# Designing a minibinder for a GGDEF domain-containing protein from Desulfobacterales

Target sequence: MREKREKPNTCIHTPVSFKVLIEQERARVHRSGHHFTLLLFRLANSDALEEDLHKILFPTIMRRIRKIDQLGLYDENHIGLLLPHTAVEGARKLADELYRIVPIGEHVETSEFYVYP

Starting binder: QVHTGAAWDALRRDIKRSAHRYVVAANKQRPSAEIPALLGRDEGSDEAFEAMVRFIEANPDDPDFEDYLLQ

Backbone model:
């Protein structure tokens, strides 16, 4: 069995994969009647962003979200969090907690909340 | 800022356009008879999106797909 401890992140979705997850969750809402919130963090332009993104931001966020939540890049300028069964108030609380973590607060300019339905 | 309703329409259009661009790029590397009808337009139909999902699910080892997933 080959040792594979170098896999960077199996739970971090690419922009295409993350967008598929969003549409799949929206379809589930039509069947179940629950709600979800999509949280998009717009990334600041900084010298250390690329390194900090993978070494600090993603791991820190992953420790703070539930197993049903999804983390990824919405596009090159946005981190995305898909939060099933979460209203805007819960998403804002999570965003506020994350902003208090210094490397995240330095790299995120704004947050946008998309509430569905 | 909090978005509902019409902002979701714009988000969904962006999602479908991104998916279409992925399928176009992937099909250039691995042509499929199933997808040619989708390649001439940068437009998000439900049929185009569903075809893109089927393509991705059928080709999990595609190099372009793995590169996007691994970042």
């Amino acid at each position: 069995m080959r040792e594979k401890r170098e896999k960077p992140n199996t739970c971090i979705h690419t922009p295409v994969s993350f967008k598929v997850l969003i549409e799949q969750e929206r379809a589930r809402v039509h069947r179940s009647g629950h709600h979800f919130t999509l949280l998009l963090f717009r990334l600041a332009n900084s010298d250390a962003l690329e390194e900090d993104l993978h070494k600090i931001l993603f791991p820190t966020i992953m420790r703070r979200i539930r197993k049903i939540d999804q983390l990824g890049l919405y596009d090159e300028n946005h981190i995305g969090l898909l939060l099933p069964h979460t209203a805007v108030e819960g998403a804002r609380k999570l965003a506020d907690e994350l902003y208090r973590i210094v490397p995240i607060g330095e790299h995120v300019e704004t947050s946008e909340f998309y509430v569905y339905p | 800022q909090v978005h509902t309703g019409a902002a979701w329409d714009a988000l969904r259009r962006d999602i479908k356009r991104s998916a279409h661009r992925y399928v176009v790029a992937a099909n250039k590397q691995r042509p499929s008879a199933e997808i040619p009808a989708l390649l001439g337009r940068d437009e998000g139909s439900d049929e185009a999106f569903e075809a893109m999902v089927r393509f991705i699910e059928a080709n999990p080892d595609d190099p372009d797909f793995e590169d996007y997933l691994l970042q």

All structures and changes in binding described here are computed, and none has been checked by experiment.

## I15->K + F49->Y

What follows from I15->K + F49->Y, in the binder's first and third helices? Predicted binding is greatly reduced. I15 lies against target K19, I22, E23 and Y74, and F49 against V20 and E23, but the variant has no reliable placement. Burying a charge or a hydroxyl on these partly nonpolar surfaces may be costly. The starting design remains the current lead.

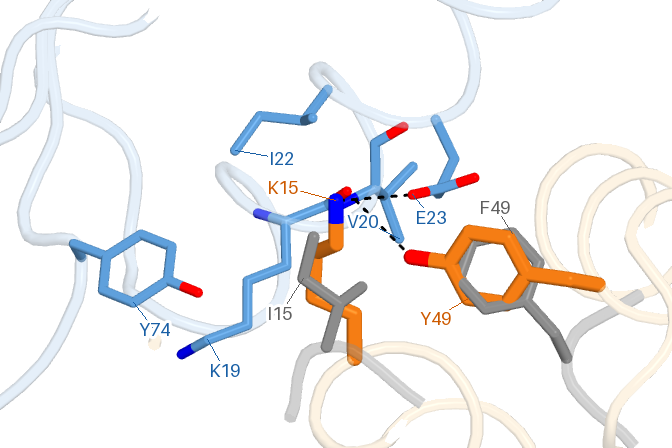
I15->K + F49->Y near target K19, V20, I22, E23 and Y74, with old side chains gray, new ones orange and target residues blue. The close-ups each come from a single predicted structure, whose polar contacts are dashed; the description keeps to bonds found in a majority of the models.

## A7->D + Y68->F

How does A7->D + Y68->F affect the complex? Predicted binding is essentially unchanged. Binder position 7, in the first helix, only grazes target Y114 as either residue, and loop position 68 makes no lasting contact. Such peripheral sites plausibly tolerate an added charge or a lost hydroxyl. Neither substitution is kept.

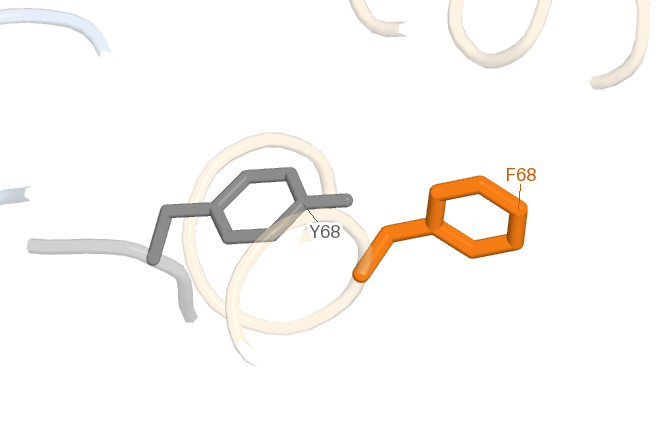
Y68->F, with the old binder overlaid on the new pose and no target residue near enough to draw.

## A19->L + P36->D

What does A19->L + P36->D do? The modelled interaction gets stronger. In the binder's first helix, L19 reaches target V16 and V20, filling nonpolar space that alanine leaves open. Position 36, in the second helix, stays off the interface. Binder I56 also gains contact with target V20, and binder E57 a hydrogen bond to Q24. Leucine is the likelier contributor, though it is not tested alone. This design becomes the current lead.

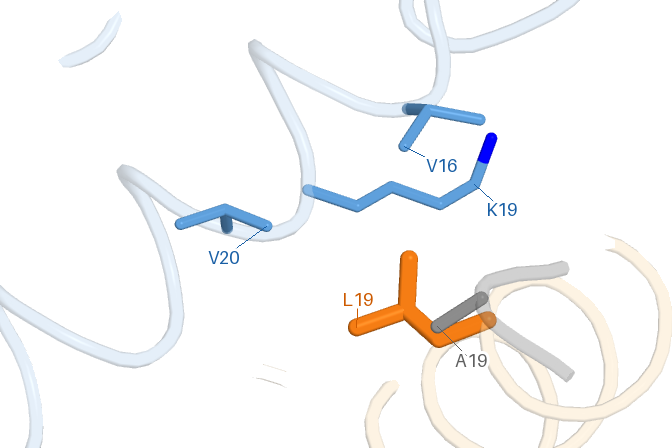
A19->L beside target V16, K19 and V20.

## F49->A + Y68->V

Does replacing aromatic rings through F49->A + Y68->V matter? Yes, predicted binding is improved. In the current lead, binder F49 rests on target E23 and Y68 on P15, and neither replacement holds a contact. Binder I15 now meets E23, while L19 loosens from V20. The contacts do not readily explain the gain, although less bulk may let the binder settle differently. Both substitutions carry forward.

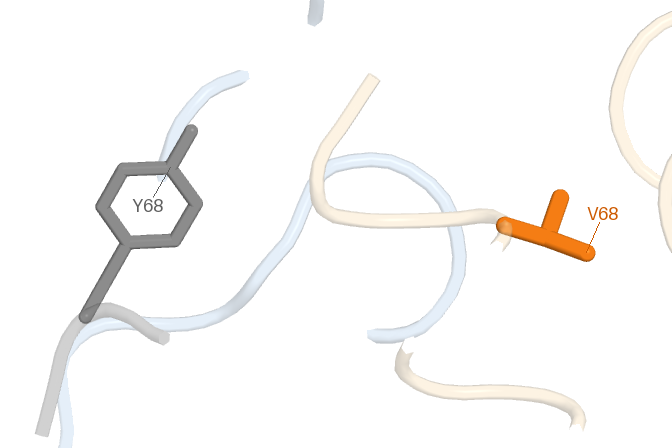
Y68->V, with the old binder superimposed on the new pose and no target residue within drawing range.

## A7->V + I56->V

Where does A7->V + I56->V take the design? Predicted binding is reduced. Binder V7 sits more fully on target Y114 than alanine does, but shortening I56 in the third helix gives up target V16 and retains only V20. Binder H3 also loses its packing against F113. The lost nonpolar coverage may outweigh the new contact, and the pair is dropped.

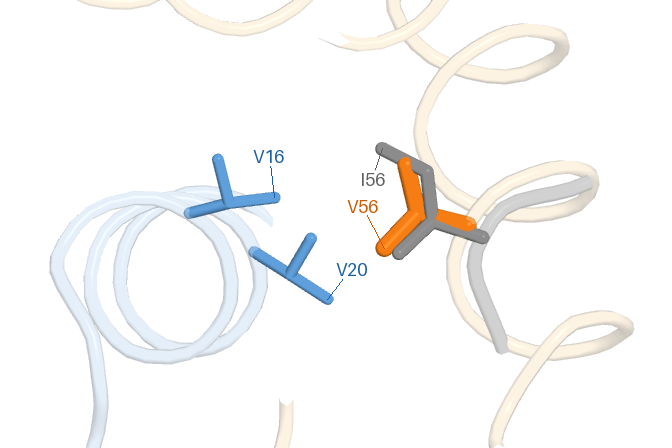
I56->V next to target V16 and V20.

## L19->Q + D46->M

How does the binder respond to L19->Q + D46->M? The modelled interaction gets much weaker. Binder L19 lightly touches target V16, K19 and V20, whereas glutamine only brushes V20. Position 46, in the third helix, has no stable contact either way. The binder shifts, and its V53 leaves target E23. A polar amide probably suits the valine patch poorly. The current lead stands.

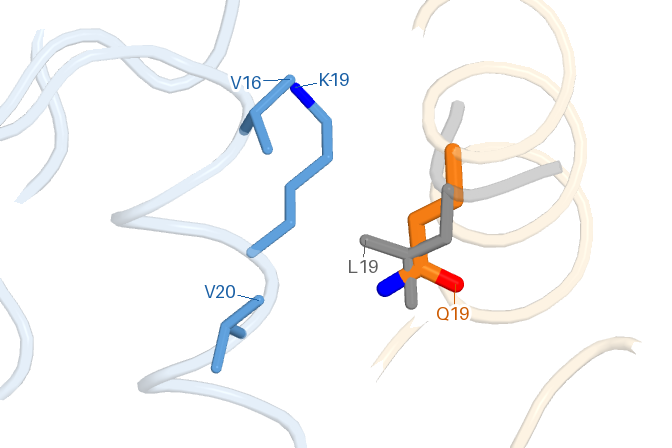
L19->Q with target V16, K19 and V20.

## Q1->H + T4->G

What comes of Q1->H + T4->G, at the binder's N-terminus? Predicted binding stays about level. H1 keeps the strand's backbone hydrogen bond to target F113, adds one to S111 and leans on E112. Loop position 4 skims target V115 before and after. Strand pairing uses main-chain atoms, which may explain the tolerance. These substitutions are not adopted.

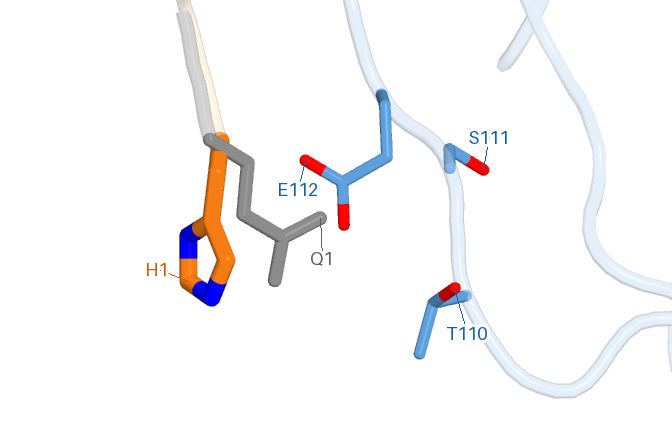
Q1->H alongside target T110, S111 and E112.

## H3->N + I15->P

What is the effect of H3->N + I15->P? Predicted binding drops sharply. Binder H3 normally hydrogen-bonds to target E112, pairs with the backbone of F113 and V115, and packs against F113 and Y114. The variant cannot be placed with confidence. Proline lacks a backbone NH and could distort the first helix while removing I15's packing, but asparagine may share the blame. Both are discarded.

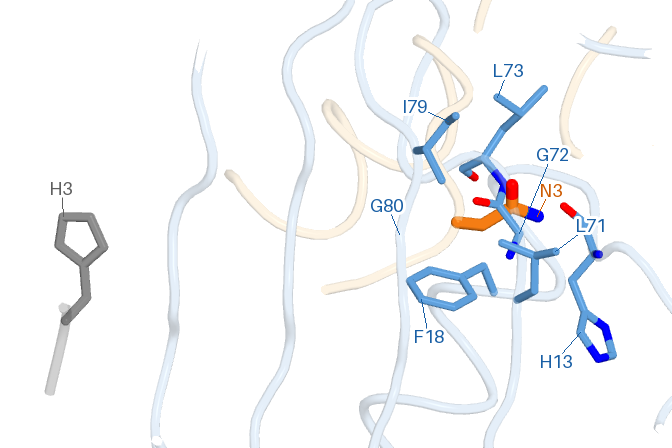
H3->N, with the variant overlaid on the earlier pose, shown with target residues including H13, F18, L71 and L73.

## L19->R + D46->E

How does L19->R + D46->E fare? The modelled interaction is far weaker. Binder R19 loses leucine's light contacts, and the binder moves. E46 reaches target A27 and forms a salt bridge with R31, where aspartate makes no regular contact, yet this does not rescue the design. Arginine may be unwelcome beside the target's valines and positively charged K19. The current lead is retained.

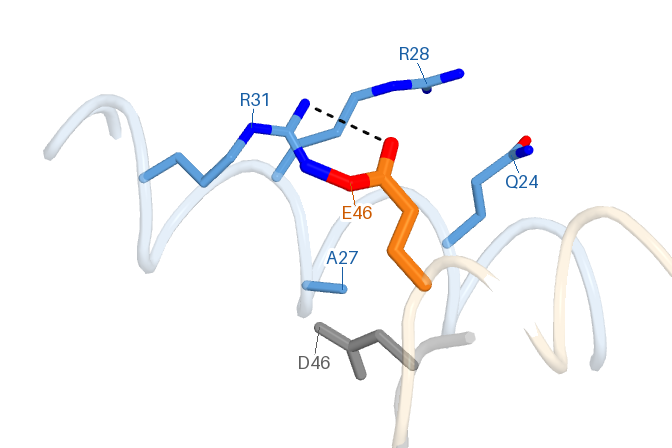
D46->E near target Q24, A27, R28 and R31, with the old binder laid over the new pose.

## V2->A + T4->S

Does trimming side chains with V2->A + T4->S make a difference? Hardly, as predicted binding is about the same. Binder V2 packs against target V88 and F113, which alanine only grazes, and S4 skims V115 as threonine does. A new backbone hydrogen bond from binder Q1 to target S111 may offset the thinner packing. The pair is not carried forward.

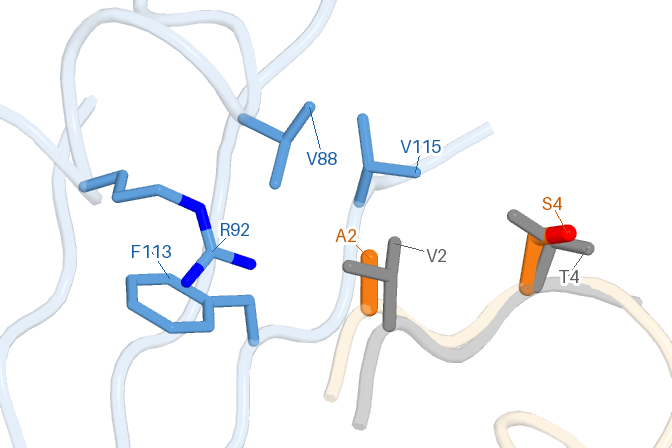
V2->A + T4->S with target V88, R92, F113 and V115.

## H3->I + W8->Y

What happens with H3->I + W8->Y? Predicted binding declines. W8, in the binder's first helix, nestles among target I22, F36, L38, Y114, V115 and Y116 and hydrogen-bonds to the V115 backbone. The smaller tyrosine retains only Y114 and Y116, and seems unable to fill the site. Binder I3 loses the hydrogen bonds to E112 and V115, and the pose changes. Either loss could matter, and neither substitution stays.

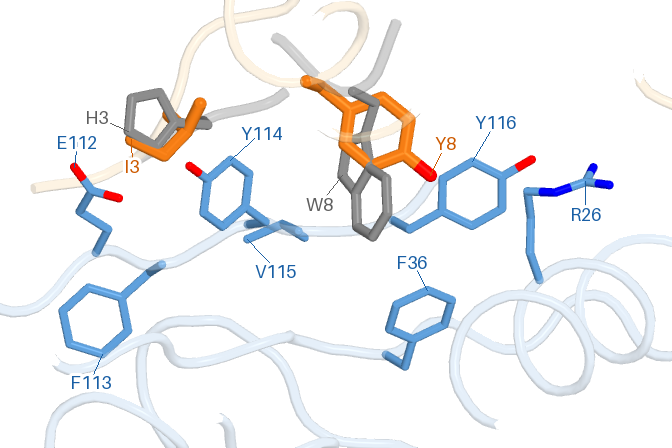
H3->I + W8->Y among target R26, F36 and E112 through Y116.

## L19->R + Y22->K

What results from L19->R + Y22->K, both in the first helix? Predicted binding is severely reduced. Binder Y22 ordinarily rests on target V16, with L19 close by, but this variant yields no dependable pose. Positive charges facing a nonpolar patch next to target K19 are a plausible cause. The current lead holds.

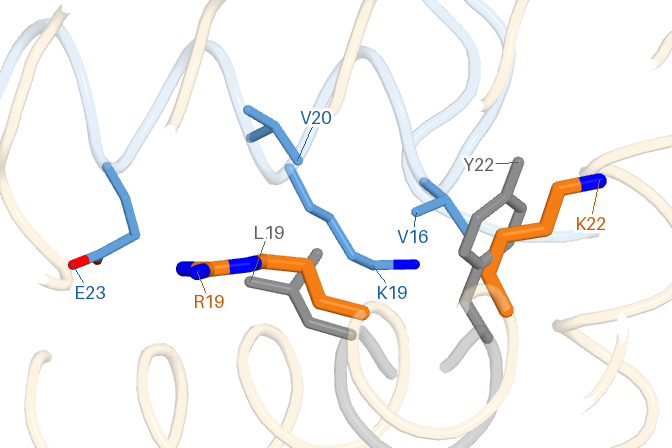
L19->R + Y22->K facing target V16, K19, V20 and E23.

## L19->R + E57->L

And what about L19->R + E57->L? The modelled interaction weakens greatly. E57, in the binder's third helix, hydrogen-bonds to target Q24, which leucine's side chain cannot do, and no trustworthy complex emerges. L19->R has now accompanied large predicted losses with different partners, making it the main suspect and leaving L57 hard to judge. Both are set aside.

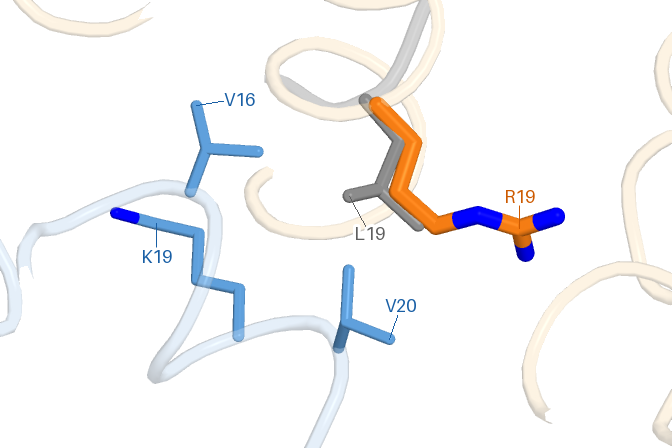
L19->R against target V16, K19 and V20.

## Y22->A + E57->V

How does Y22->A + E57->V turn out? Predicted binding is improved. Binder A22 still touches target V16, while V57 trades the Q24 hydrogen bond for glancing contact with V20 and Q24. The binder's C-terminal loop gains backbone hydrogen bonds, from E66 to target T14 and from D67 to H13 and T14. Smaller side chains may allow this closer fit, though their separate roles are unknown. This is the new current lead.

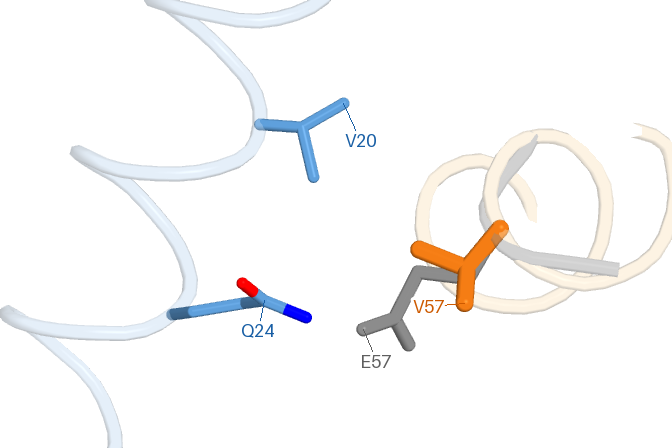
E57->V beside target V20 and Q24.

## S18->D + L70->Q

What does S18->D + L70->Q bring? The modelled interaction gets weaker. In the binder's first helix, D18 keeps serine's contact with target K19 and adds a salt bridge. In the loop, Q70 loses leucine's faint contact with target H54, and binder D67 loses its backbone pairing with T14. An exposed salt bridge may be worth less than a well-seated loop. The pair is not kept.

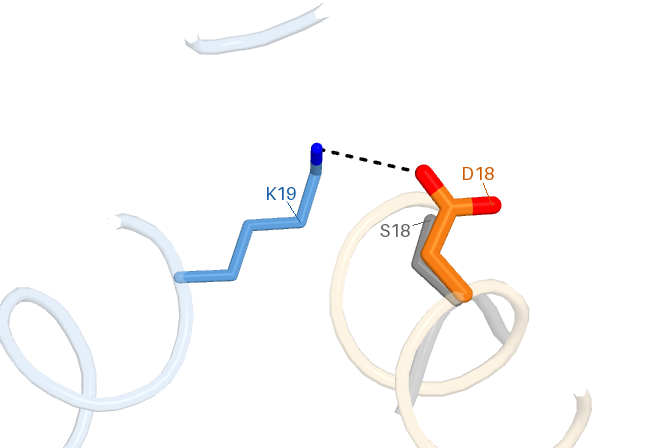
S18->D with target K19.

## D14->L + L69->Q

How does D14->L + L69->Q compare with the current lead? Predicted binding is reduced. Binder D14 hydrogen-bonds to target Y74 and packs against it, and leucine does neither. Binder L69 pairs with the I12 backbone and tucks against target I12, T14, F58 and L73, while glutamine merely brushes T10 and C11. Each swap appears to mismatch its site, polar in one case and nonpolar in the other. Both are dropped.

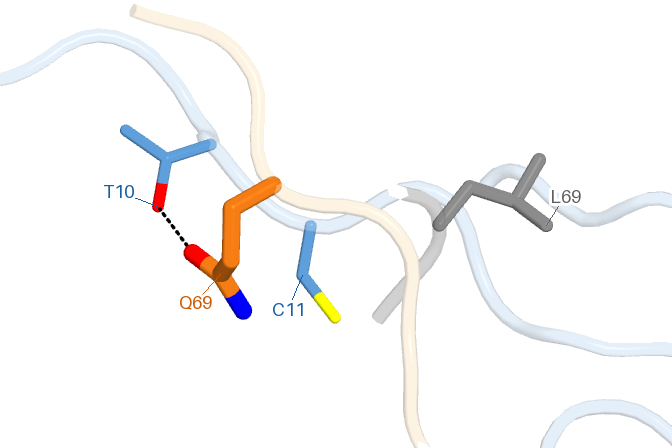
L69->Q near target T10 and C11, with the old binder overlaid on the new pose.

## Q1->F + E66->L

What is the outcome of Q1->F + E66->L, at opposite ends of the binder? Predicted binding falls. F1 keeps the backbone bond to target F113 and adds contacts with S111 and E112, much as histidine does. L66 preserves the backbone hydrogen bond to target T14. These contacts do not account for the decline, and the current lead is unchanged.

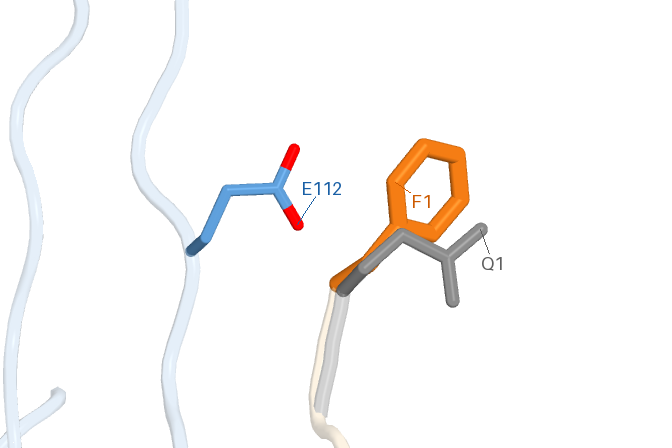
Q1->F next to target E112.

## L11->F + V68->A

Which way does L11->F + V68->A move the prediction? The modelled interaction weakens. In the binder's first helix, F11 keeps leucine's contacts with target Y74 and Y114 and extends to L38 and L40. However, A68 loses valine's contact with target C11, and binder E66 and D67 lose their backbone bonds to H13 and T14. The disturbed loop may cost more than the ring adds. Neither substitution is adopted.

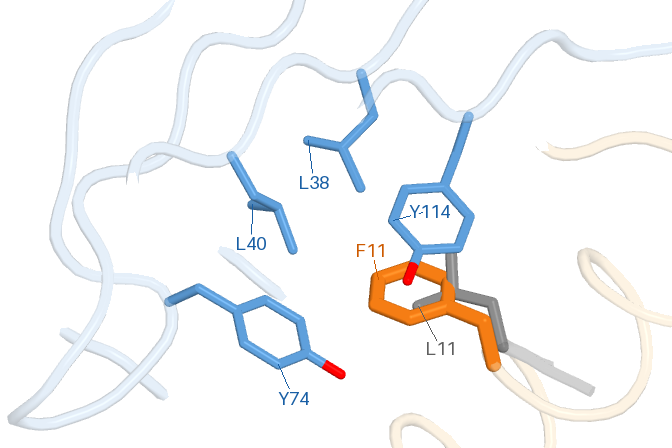
L11->F among target L38, L40, Y74 and Y114.

## H3->Y + L11->Q

What does the model make of H3->Y + L11->Q? Predicted binding is much reduced. Binder Y3 preserves strand pairing but loses histidine's hydrogen bond to target E112. Q11 hydrogen-bonds to target Y74 and Y114, yet no longer packs against Y74. Polar bonds may be poor compensation for leucine's nonpolar fit, though either substitution could be responsible. The pair is discarded.

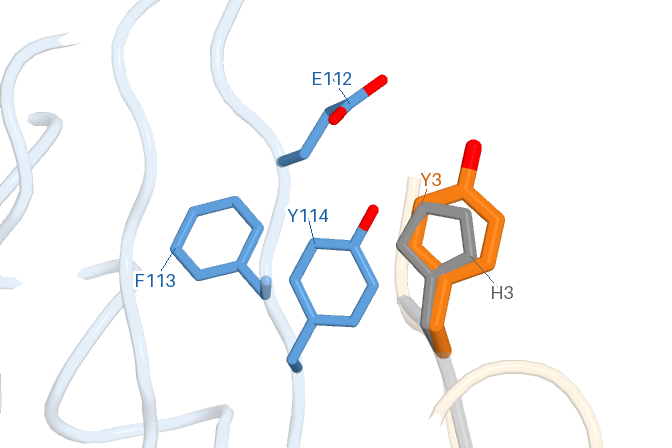
H3->Y with target E112, F113 and Y114.

## The resulting binder

The best design overall carries A19->L + Y22->A + P36->D + F49->A + E57->V + Y68->V. Its predicted binding is greatly improved over the start, and its interface is modelled with confidence.

Final binder: QVHTGAAWDALRRDIKRSLHRAVVAANKQRPSAEIDALLGRDEGSDEAAEAMVRFIVANPDDPDFEDVLLQ

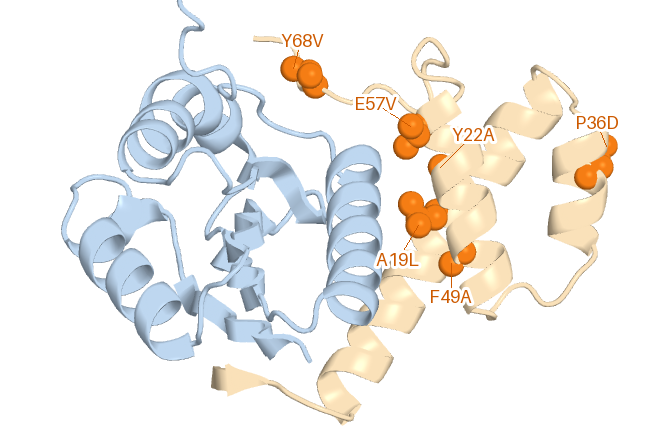
The whole final complex, with the target pale blue, the binder pale orange and side chains that differ from the start as orange spheres.

## What this target wants from a binder

Because substitutions come in pairs, preferences at single positions are inferences. The predictions favor an N-terminal strand paired with target F113 and V115, with histidine at binder position 3 reaching E112. Along the binder's first helix, they favor tryptophan at 8 in the hydrophobic site around target F36 and Y114, leucine at 11 and isoleucine at 15 against target Y74, and aspartate at 14 to accept that tyrosine's hydrogen bond.

Around target V16 and V20, the modelled preference is for nonpolar side chains: leucine at binder position 19, isoleucine at 56, and compact residues at 22, 49 and 57. The binder's C-terminal loop does best with its backbone bonded along target I12 to T14, valine at 68, and leucine at 69 reaching target F58 and L73.

The predictions argue against polar or charged residues at binder positions 11, 15, 19 and 69, proline within the first helix, and shrinking W8 or I56. In these designs, new salt bridges or extra packing do not make up for a shifted binder or a loosened loop.